The target is a bacterial coproporphyrinogen III oxidase, or possibly one domain of it, and the binder is an antibody Fv. The site spans several strands and loops, and mixes charged, polar and hydrophobic side chains.

Target sequence: MLVYSFKILDGEEIFIKNSLILYMFDTLKWVNTLDKFRIKKNKGLYYHGSTYFEKNSIKKLKEIIFCWKNLFSEATENFEIEVLLDQNKEEYYIENHNKKEVVESLEKLIDLCNSAEKENKEIKCTKISIKLDNLK

Starting Fv: VH: QVQLVQSGAEVKKPGASVKVSCKASGYNFTNYYINWVRQAPGQGLEWMGEIEDNGVNKYYDEKFQGRVTMTRDTSISTAYMELSRLRSDDTAVYYCARSTIPGTLSFDYWGQGTTVTVSS VL: DIQMTQSPSFLSASVGDRVTITCRASQSIRDRLAWYQQKPEKAPKRLIYKASTLSSGVPSRFSGSGSGTEFTLTISSLQPEDFATYYCQQGAGYPYTFGQGTKLEIK

The two are predicted to dock like this:
């Protein structure tokens, strides 16, 4: 199962479904981010490799995710998201989401941001594949 | 008490593969990266690649691309480096080393080294 | 690739001497420079990281300086246990690269 991992160094790690992050992806470009070398600055998530949210960017990330949580709270109990399969062929599929599960996932990310701010630490974000058993 | 303990010396023929293990203890293995560095007899240090804490992000020096595979097993706190299609100039001591927190990108703890000898 | 050039490649000195080893990068690496000490048949030991930060347990006679492209390792009063090979290493981009080494021998 494909997810984005959000991890505090020496601390908590949470997982958000790939489809949910992709749905919000363009809004994440409003957040300044870094690569691991902290030489190259970027906006939003790198498509490849890890993305780092430094201390000054965590508040902005949290504010954006909070807005998304509120927006998804207005959805129907179950709703659909289109997920791009192949950009060259413009192929996509419909993915079903449960509102409660989506809101809970975003609440976990908000809580992670709060923890990172308290500890004066960064958040590392990476696209990874995990086993279904690890989602519990 | 951070420690990296590597598997023992290996003698291989050209064309074979070798897999070196690196068992970590004394720290949280899932919070650090593992790098592999080799040293041919009488030569300097040569970086081979890095595997990140998640086991997904891997970066290899171009010289080894297609011949090297780096993996890690969190359940036993062990990293692995496998080098295939060995040649005589792959004879070296192979080290695993722990990368520090991003932003410093240096190797604070090293394994004892594993001698790999490739001879016909 | 970022090339790291050390000088000198070989240095002969006496106990008590002040020694300096220089490392030059082919492009700016800011402060992403580490120094290692390696004794025969032993793994390297990190002395300095971030150009000037002393690693834990390393004697204060070791110091590092520089930024950008020019870096220096200094041993203020050489001790018998300091005779070893020294390497610089850049951590600013892939591939990570080492200098060719400086062998420090007793005179």
């Amino acid at each position: 199962m494909l997810v984005y991992s959000f991890k505090i160094l020496d601390g908590e790690e949470i997982f958000i479904k790939n489809s949910l992050i992709l749905y919000m992806f363009d809004t994440l470009k409003w957040v300044n981010t870094l690569d691991k070398f902290r030489i190259k600055k970027n906006k939003g998530l790198y498509y490849h490799g890890s993305t780092y949210f430094e201390k000054n960017s965590i508040k902005k990330l949290k504010e954006i995710i909070f807005c998304w949580k509120n927006l998804f709270s207005e959805a129907t109990e179950n709703f659909e998201i289109e997920v791009l399969l192949d950009q060259n062929k413009e192929e996509y599929y419909i993915e079903n989401h449960n509102k409660k599960e989506v809101v809970e996932s975003l609440e976990k990310l908000i809580d992670l941001c709060n923890s990172a701010e308290k500890e004066n630490k960064e958040i590392k974000c990476t696209k990874i594949s995990i086993k279904l058993d690890n989602l519990k | 008490q951070v420690q990296l303990v590597q598997s023992g010396a290996e003698v291989k023929k050209p064309g074979a593969s070798v897999k070196v293990s690196c068992k970590a203890s004394g720290y949280n293995f899932t919070n650090y990266y593992i790098n592999w560095v080799r040293q041919a007899p009488g030569q300097g240090l040569e970086w081979m690649g890095e595997i990140e804490d998640n086991g997904v992000n891997k970066y290899y020096d171009e010289k080894f691309q297609g011949r090297v595979t780096m993996t890690r097993d969190t359940s036993i706190s062990t990293a692995y480096m496998e080098l295939s299609r060995l040649r005589s100039d792959d004879t070296a001591v192979y080290y695993c080393a722990r990368s520090t927190i991003p932003g410093t990108l240096s190797f604070d703890y090293w394994g004892q080294g594993t001698t790999v000898t490739v001879s016909s | 690739d970022i090339q790291m050039t050390q000088s000198p490649s070989f240095l002969s000195a006496s106990v008590g001497d002040r020694v300096t080893i220089t490392c030059r990068a082919s492009q700016s690496i800011r402060d992403r420079l580490a120094w290692y000490q390696q004794k025969p048949e032993k793994a390297p030991k990190r002395l300095i990281y971030k150009a000037s930060t002393l690693s834990s347990g390393v004697p204060s006679r070791f110091s590092g300086s520089g930024s950008g492209t020019e870096f220096t390792l200094t041993i203020s009063s050489l001790q018998p246990e300091d005779f070893a090979t020294y390497y610089c290493q850049q951590g600013a981009g892939y591939p990570y690269t080492f200098g060719q080494g400086t062998k420090l021998e007793i005179k």

All structures and effects on binding described here come from computation, not measurement. Binder residues carry H: for the heavy chain or L: for the light chain, and target residues have no prefix. Numbering is sequential along each chain. Each round modifies the parent, meaning the best design so far, and is judged against it.

## Round 1: H:Y33W

H:Y33W, in CDR-H1, is predicted to be neutral. The tyrosine rests against K36 and hydrogen-bonds to Y52 and K124. Tryptophan keeps only the K36 contact, and H:I101 loses its packing against L9. The tyrosine's hydrogen bonds therefore seem to contribute little on balance. The parent stays.

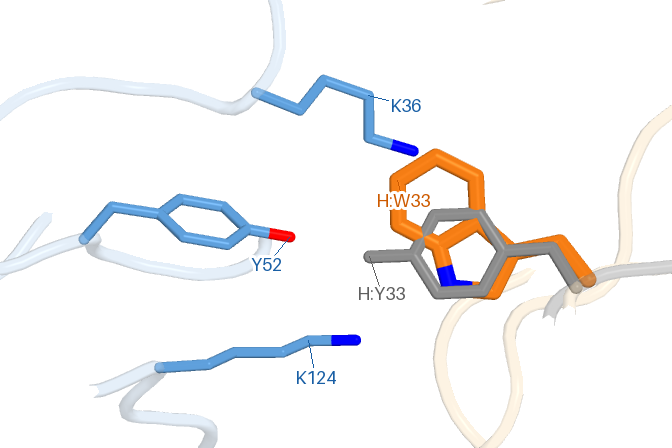
H:Y33W beside K36, Y52 and K124, with the old side chain in gray, the new one in orange and target residues in blue. Here and below, any dashes link polar atoms that lie close in one sampled model; a bond that most other predictions lack is treated as absent in the text.

## Round 2: H:L105K

Computed binding goes down sharply with H:L105K in CDR-H3, and the substitution is dropped. Leucine lies against K36 and F37, whereas the lysine variant cannot be placed reliably on the target. A plausible cause is that it trades a hydrophobic contact for a positive charge beside K36.

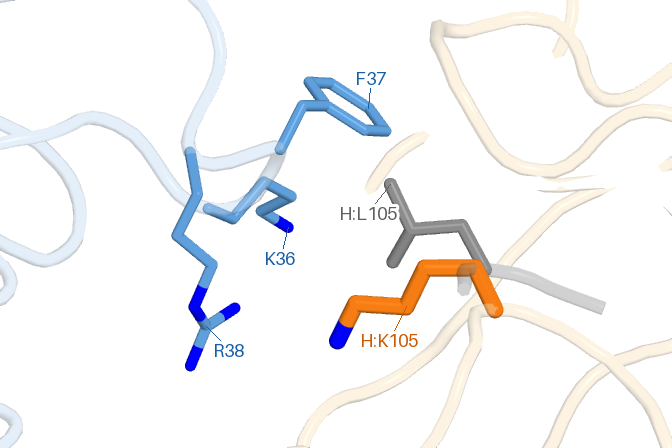
H:L105K with K36, F37 and R38.

## Round 3: H:D53T

H:D53T, in CDR-H2, is expected to reduce affinity. The aspartate forms salt bridges with K7 and K124, which an uncharged threonine cannot replace. That loss is the likely explanation, although the variant's binding geometry is uncertain. The parent keeps H:D53.

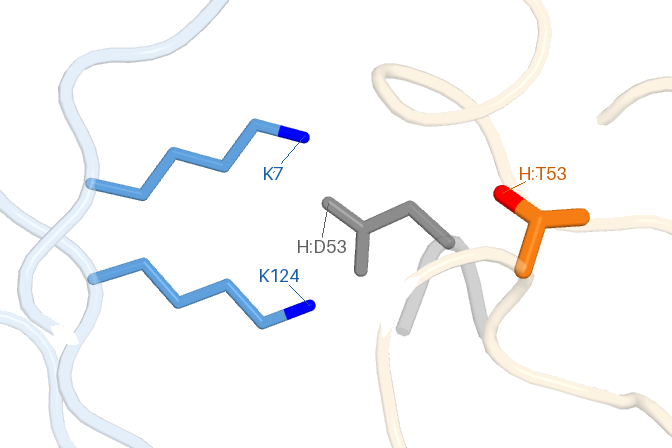
H:D53T laid onto the parent's pose, near K7 and K124.

## Round 4: H:L105Y

The CDR-H3 substitution H:L105Y is predicted to be beneficial. Leucine offers K36 and F37 only nonpolar contact, while tyrosine packs against F37 and hydrogen-bonds to the backbone of K36. Its ring and hydroxyl seem to supply both kinds of interaction without the charge that lysine brings. This variant becomes the parent.

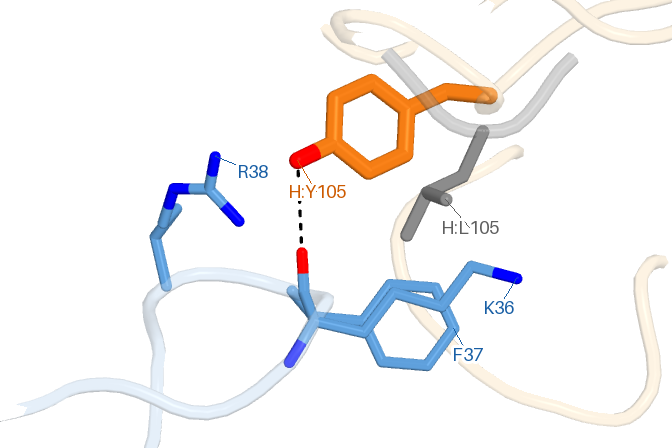
H:L105Y with K36, F37 and R38.

## Round 5: H:Y33D

With H:Y33D in CDR-H1, computed binding goes up. The tyrosine's packing and its hydrogen bonds to Y52 and K124 give way to a salt bridge with K36. Nearby, H:I101 gains contact with F37, while H:Y105 loses its K36 hydrogen bond and F37 packing, and L:Y94 stops packing against K36.

Since tryptophan is neutral here, the inference is that pairing with the lysine's charge is worth more than laying a ring against it. H:D33 is carried forward.

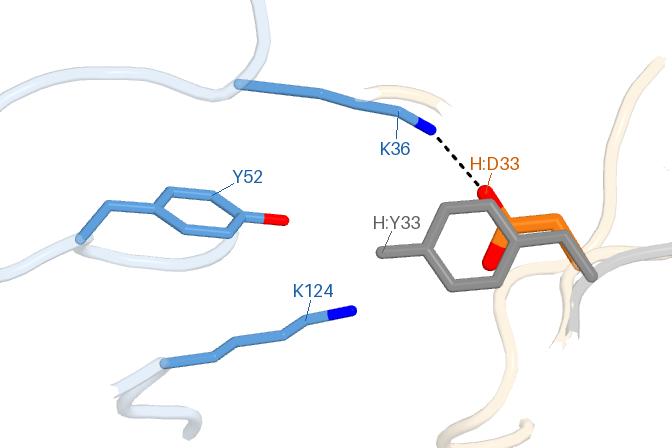
H:Y33D beside K36, Y52 and K124.

## Round 6: L:G93S

L:G93S, in CDR-L3, leaves computed binding essentially unchanged. Glycine and serine both merely graze F37, so the added hydroxyl appears to fit without finding a useful partner. The parent retains glycine.

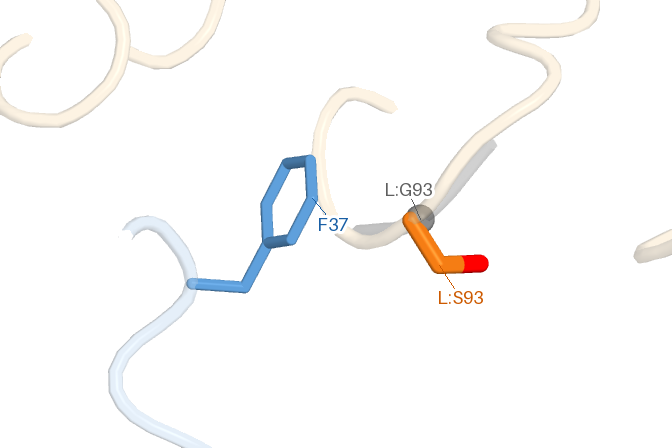
L:G93S near F37.

## Round 7: L:R30S

In CDR-L1, L:R30S is expected to have little effect on affinity. The parent's arginine hydrogen-bonds to the backbone of F37, and serine makes no consistent contact with the target. Packing returns between H:Y105 and F37 and between L:Y94 and K36, which may offset the loss. The substitution is not adopted.

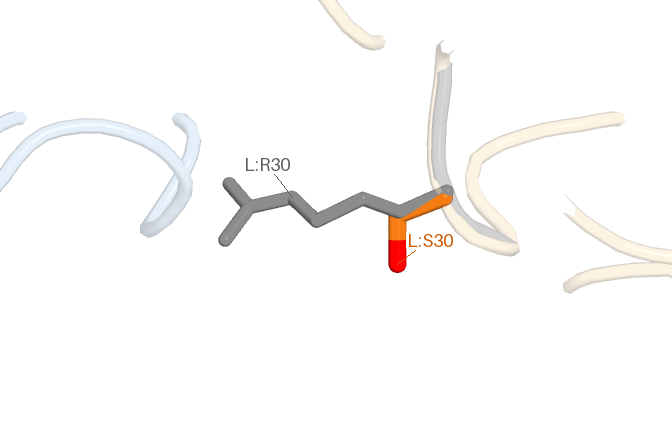
L:R30S with the parent laid onto the new pose and no target residue close enough to draw.

## Round 8: H:N54V

H:N54V, in CDR-H2, is predicted to be deleterious. Asparagine only brushes S50, K124, T126 and I128, and valine makes similarly faint contact with E13 and I128. H:N57 loses its hydrogen bond to S50, though H:Y105, L:R30 and L:Y94 gain packing. A branched, nonpolar residue may unsettle this loop, but the contacts give no clear explanation. Asparagine stays.

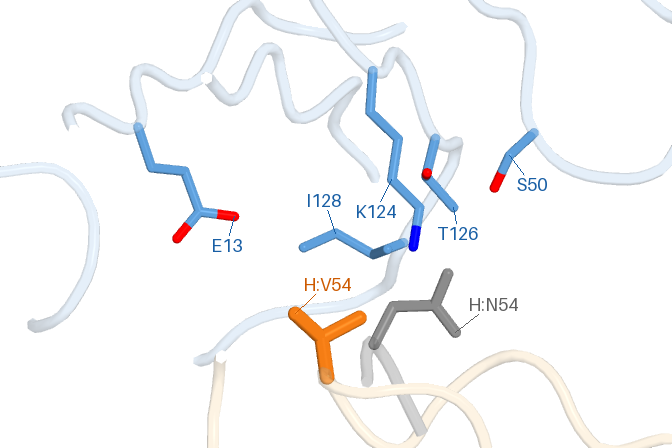
H:N54V among E13, S50, K124, T126 and I128.

## Round 9: H:E50R and L:G93T

Together, H:E50R in CDR-H2 and L:G93T in CDR-L3 are expected to reduce affinity greatly. In the parent, H:E50 forms a salt bridge with K36 and L:G93 hardly reaches F37. The variant has no dependable bound structure. Reversing a charge next to K36 is the natural suspect, but threonine is bulkier than the serine tolerated earlier, and the two effects cannot be separated. Neither substitution is kept.

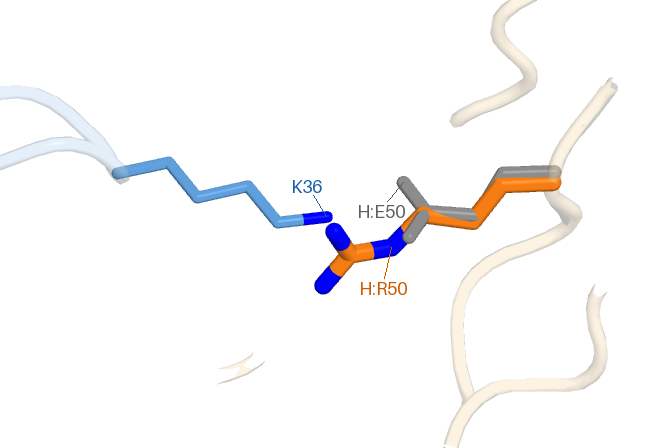
H:E50R laid onto the parent's pose, beside K36.

## Round 10: H:P102L and L:A92G

Combining H:P102L in CDR-H3 with L:A92G in CDR-L3 is expected to enhance affinity. Proline sits against K36, R38 and Y52, whereas leucine reaches L9 and D10. H:I101 exchanges F37 for Y52, H:Y105 packs against K36 and regains its hydrogen bond to that backbone, and H:N31 loses a hydrogen bond to D10. L:G92, like the alanine it replaces, only skims F37 and I39.

Removing proline and introducing glycine both free the backbone, which may let the loops settle more closely onto the target. Neither can be credited alone, and both enter the parent.

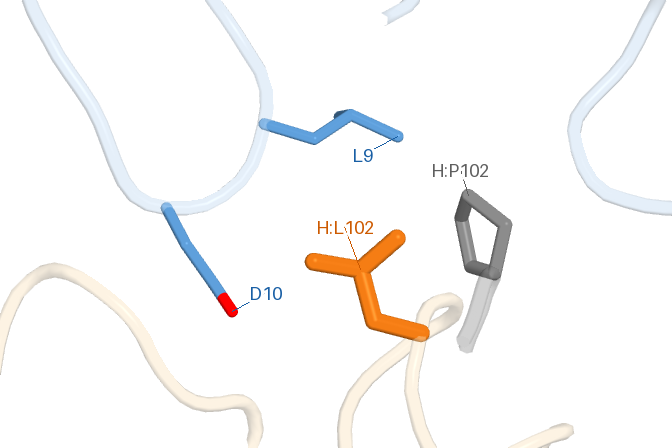
H:P102L near L9 and D10, with the previous parent laid onto the new pose.

## Round 11: L:Y96H

Computed binding falls steeply with L:Y96H in CDR-L3. Both rings pack against F37, and elsewhere L:Y94 gains packing with K36 as H:I101 loses it. These changes do not account for so large a drop, though the smaller, more polar histidine may be a poorer partner for phenylalanine. The parent keeps tyrosine.

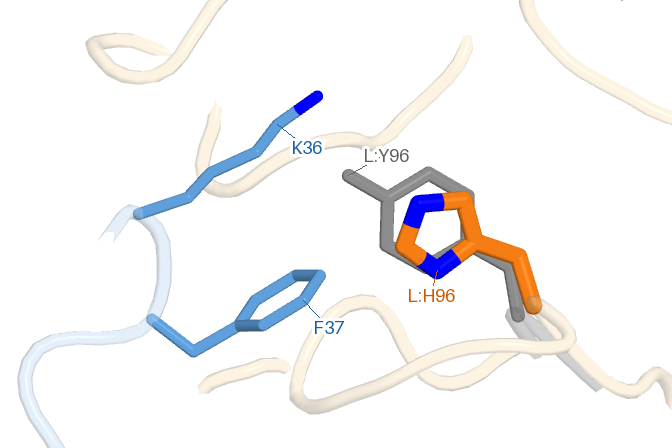
L:Y96H with K36 and F37.

## Round 12: H:E52D

The CDR-H2 substitution H:E52D is predicted to be deleterious. Glutamate forms salt bridges with both K36 and K124, while aspartate holds only K124, presumably because it is one methylene shorter. H:V56 gains contact with T126, H:N57 meets G49, and L:R32 no longer lies close to the like-charged R38, but these changes apparently do not compensate. H:E52 is retained.

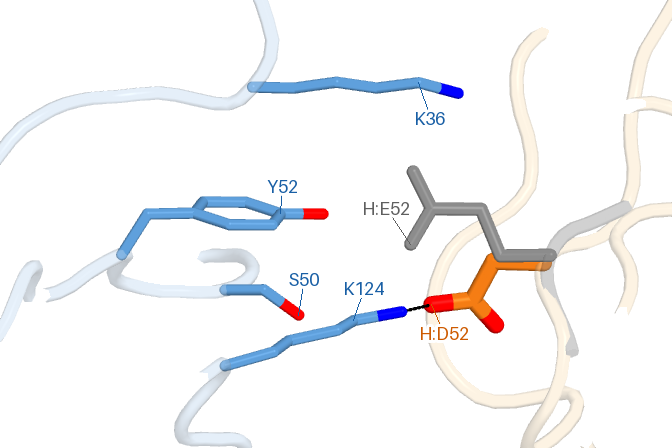
H:E52D among K36, S50, Y52 and K124.

## Round 13: H:N57L

H:N57L, also in CDR-H2, lowers computed binding. Asparagine hydrogen-bonds to S50, and leucine instead lies against G49, S50 and T126. H:N54 also loses the hydrogen bond it makes to T126 in the current parent, while L:R32 gains packing with F37 and leaves the vicinity of R38. This hydroxyl-bearing patch seems to favor polar partners over nonpolar bulk. The parent is unchanged.

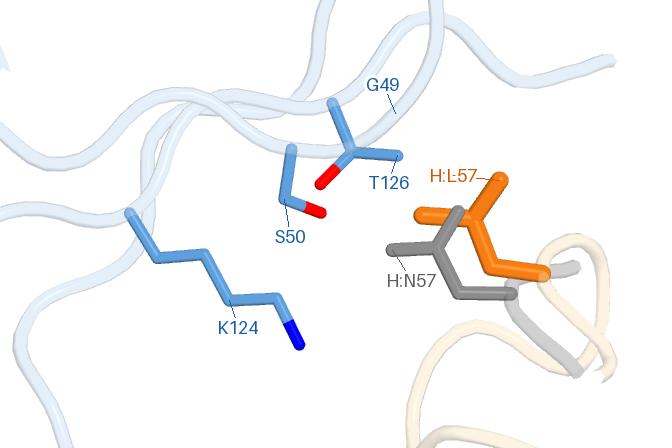
H:N57L with G49, S50, K124 and T126.

## Round 14: H:T30S

H:T30S, in CDR-H1, is predicted to be neutral. Both residues hydrogen-bond to K7 through their own backbone, which probably explains why threonine's methyl group makes little difference. The parent keeps H:T30.

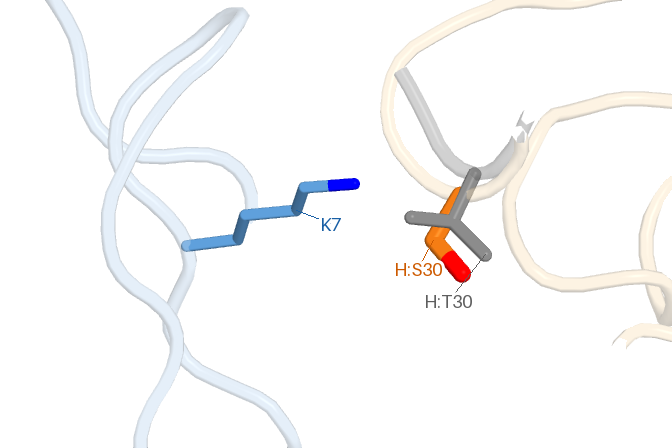
H:T30S beside K7.

## The resulting design

The best design is the parent established in round 10, carrying H:Y33D, H:P102L, H:L105Y and L:A92G. Its predicted binding is far better than that of the starting Fv, and its interface is modelled with moderate confidence.

Final Fv: VH: QVQLVQSGAEVKKPGASVKVSCKASGYNFTNYDINWVRQAPGQGLEWMGEIEDNGVNKYYDEKFQGRVTMTRDTSISTAYMELSRLRSDDTAVYYCARSTILGTYSFDYWGQGTTVTVSS VL: DIQMTQSPSFLSASVGDRVTITCRASQSIRDRLAWYQQKPEKAPKRLIYKASTLSSGVPSRFSGSGSGTEFTLTISSLQPEDFATYYCQQGGGYPYTFGQGTKLEIK

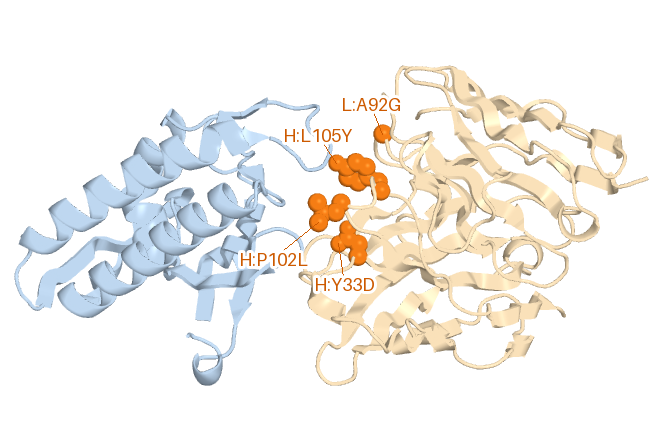
The whole final complex, with the target in pale blue, the binder in pale orange and side chains that differ from the start as orange spheres.

The predictions favor acidic side chains facing the target's lysines: H:D33 and H:E50 at K36, H:E52 spanning K36 and K124, and H:D53 spanning K7 and K124. Around F37 they favor the aromatic rings of H:Y105 and L:Y96, accompanied by L:Y94, which is never varied. Nonpolar H:I101 and H:L102 cover L9, although the leucine's benefit is seen only together with L:G92. Near T126 and S50, the polar H:N54 and H:N57 are preferred.

The same predictions argue against placing positive charge near K36, neutralizing H:D53, shortening H:E52, replacing L:Y96 with histidine, or making either CDR-H2 asparagine aliphatic.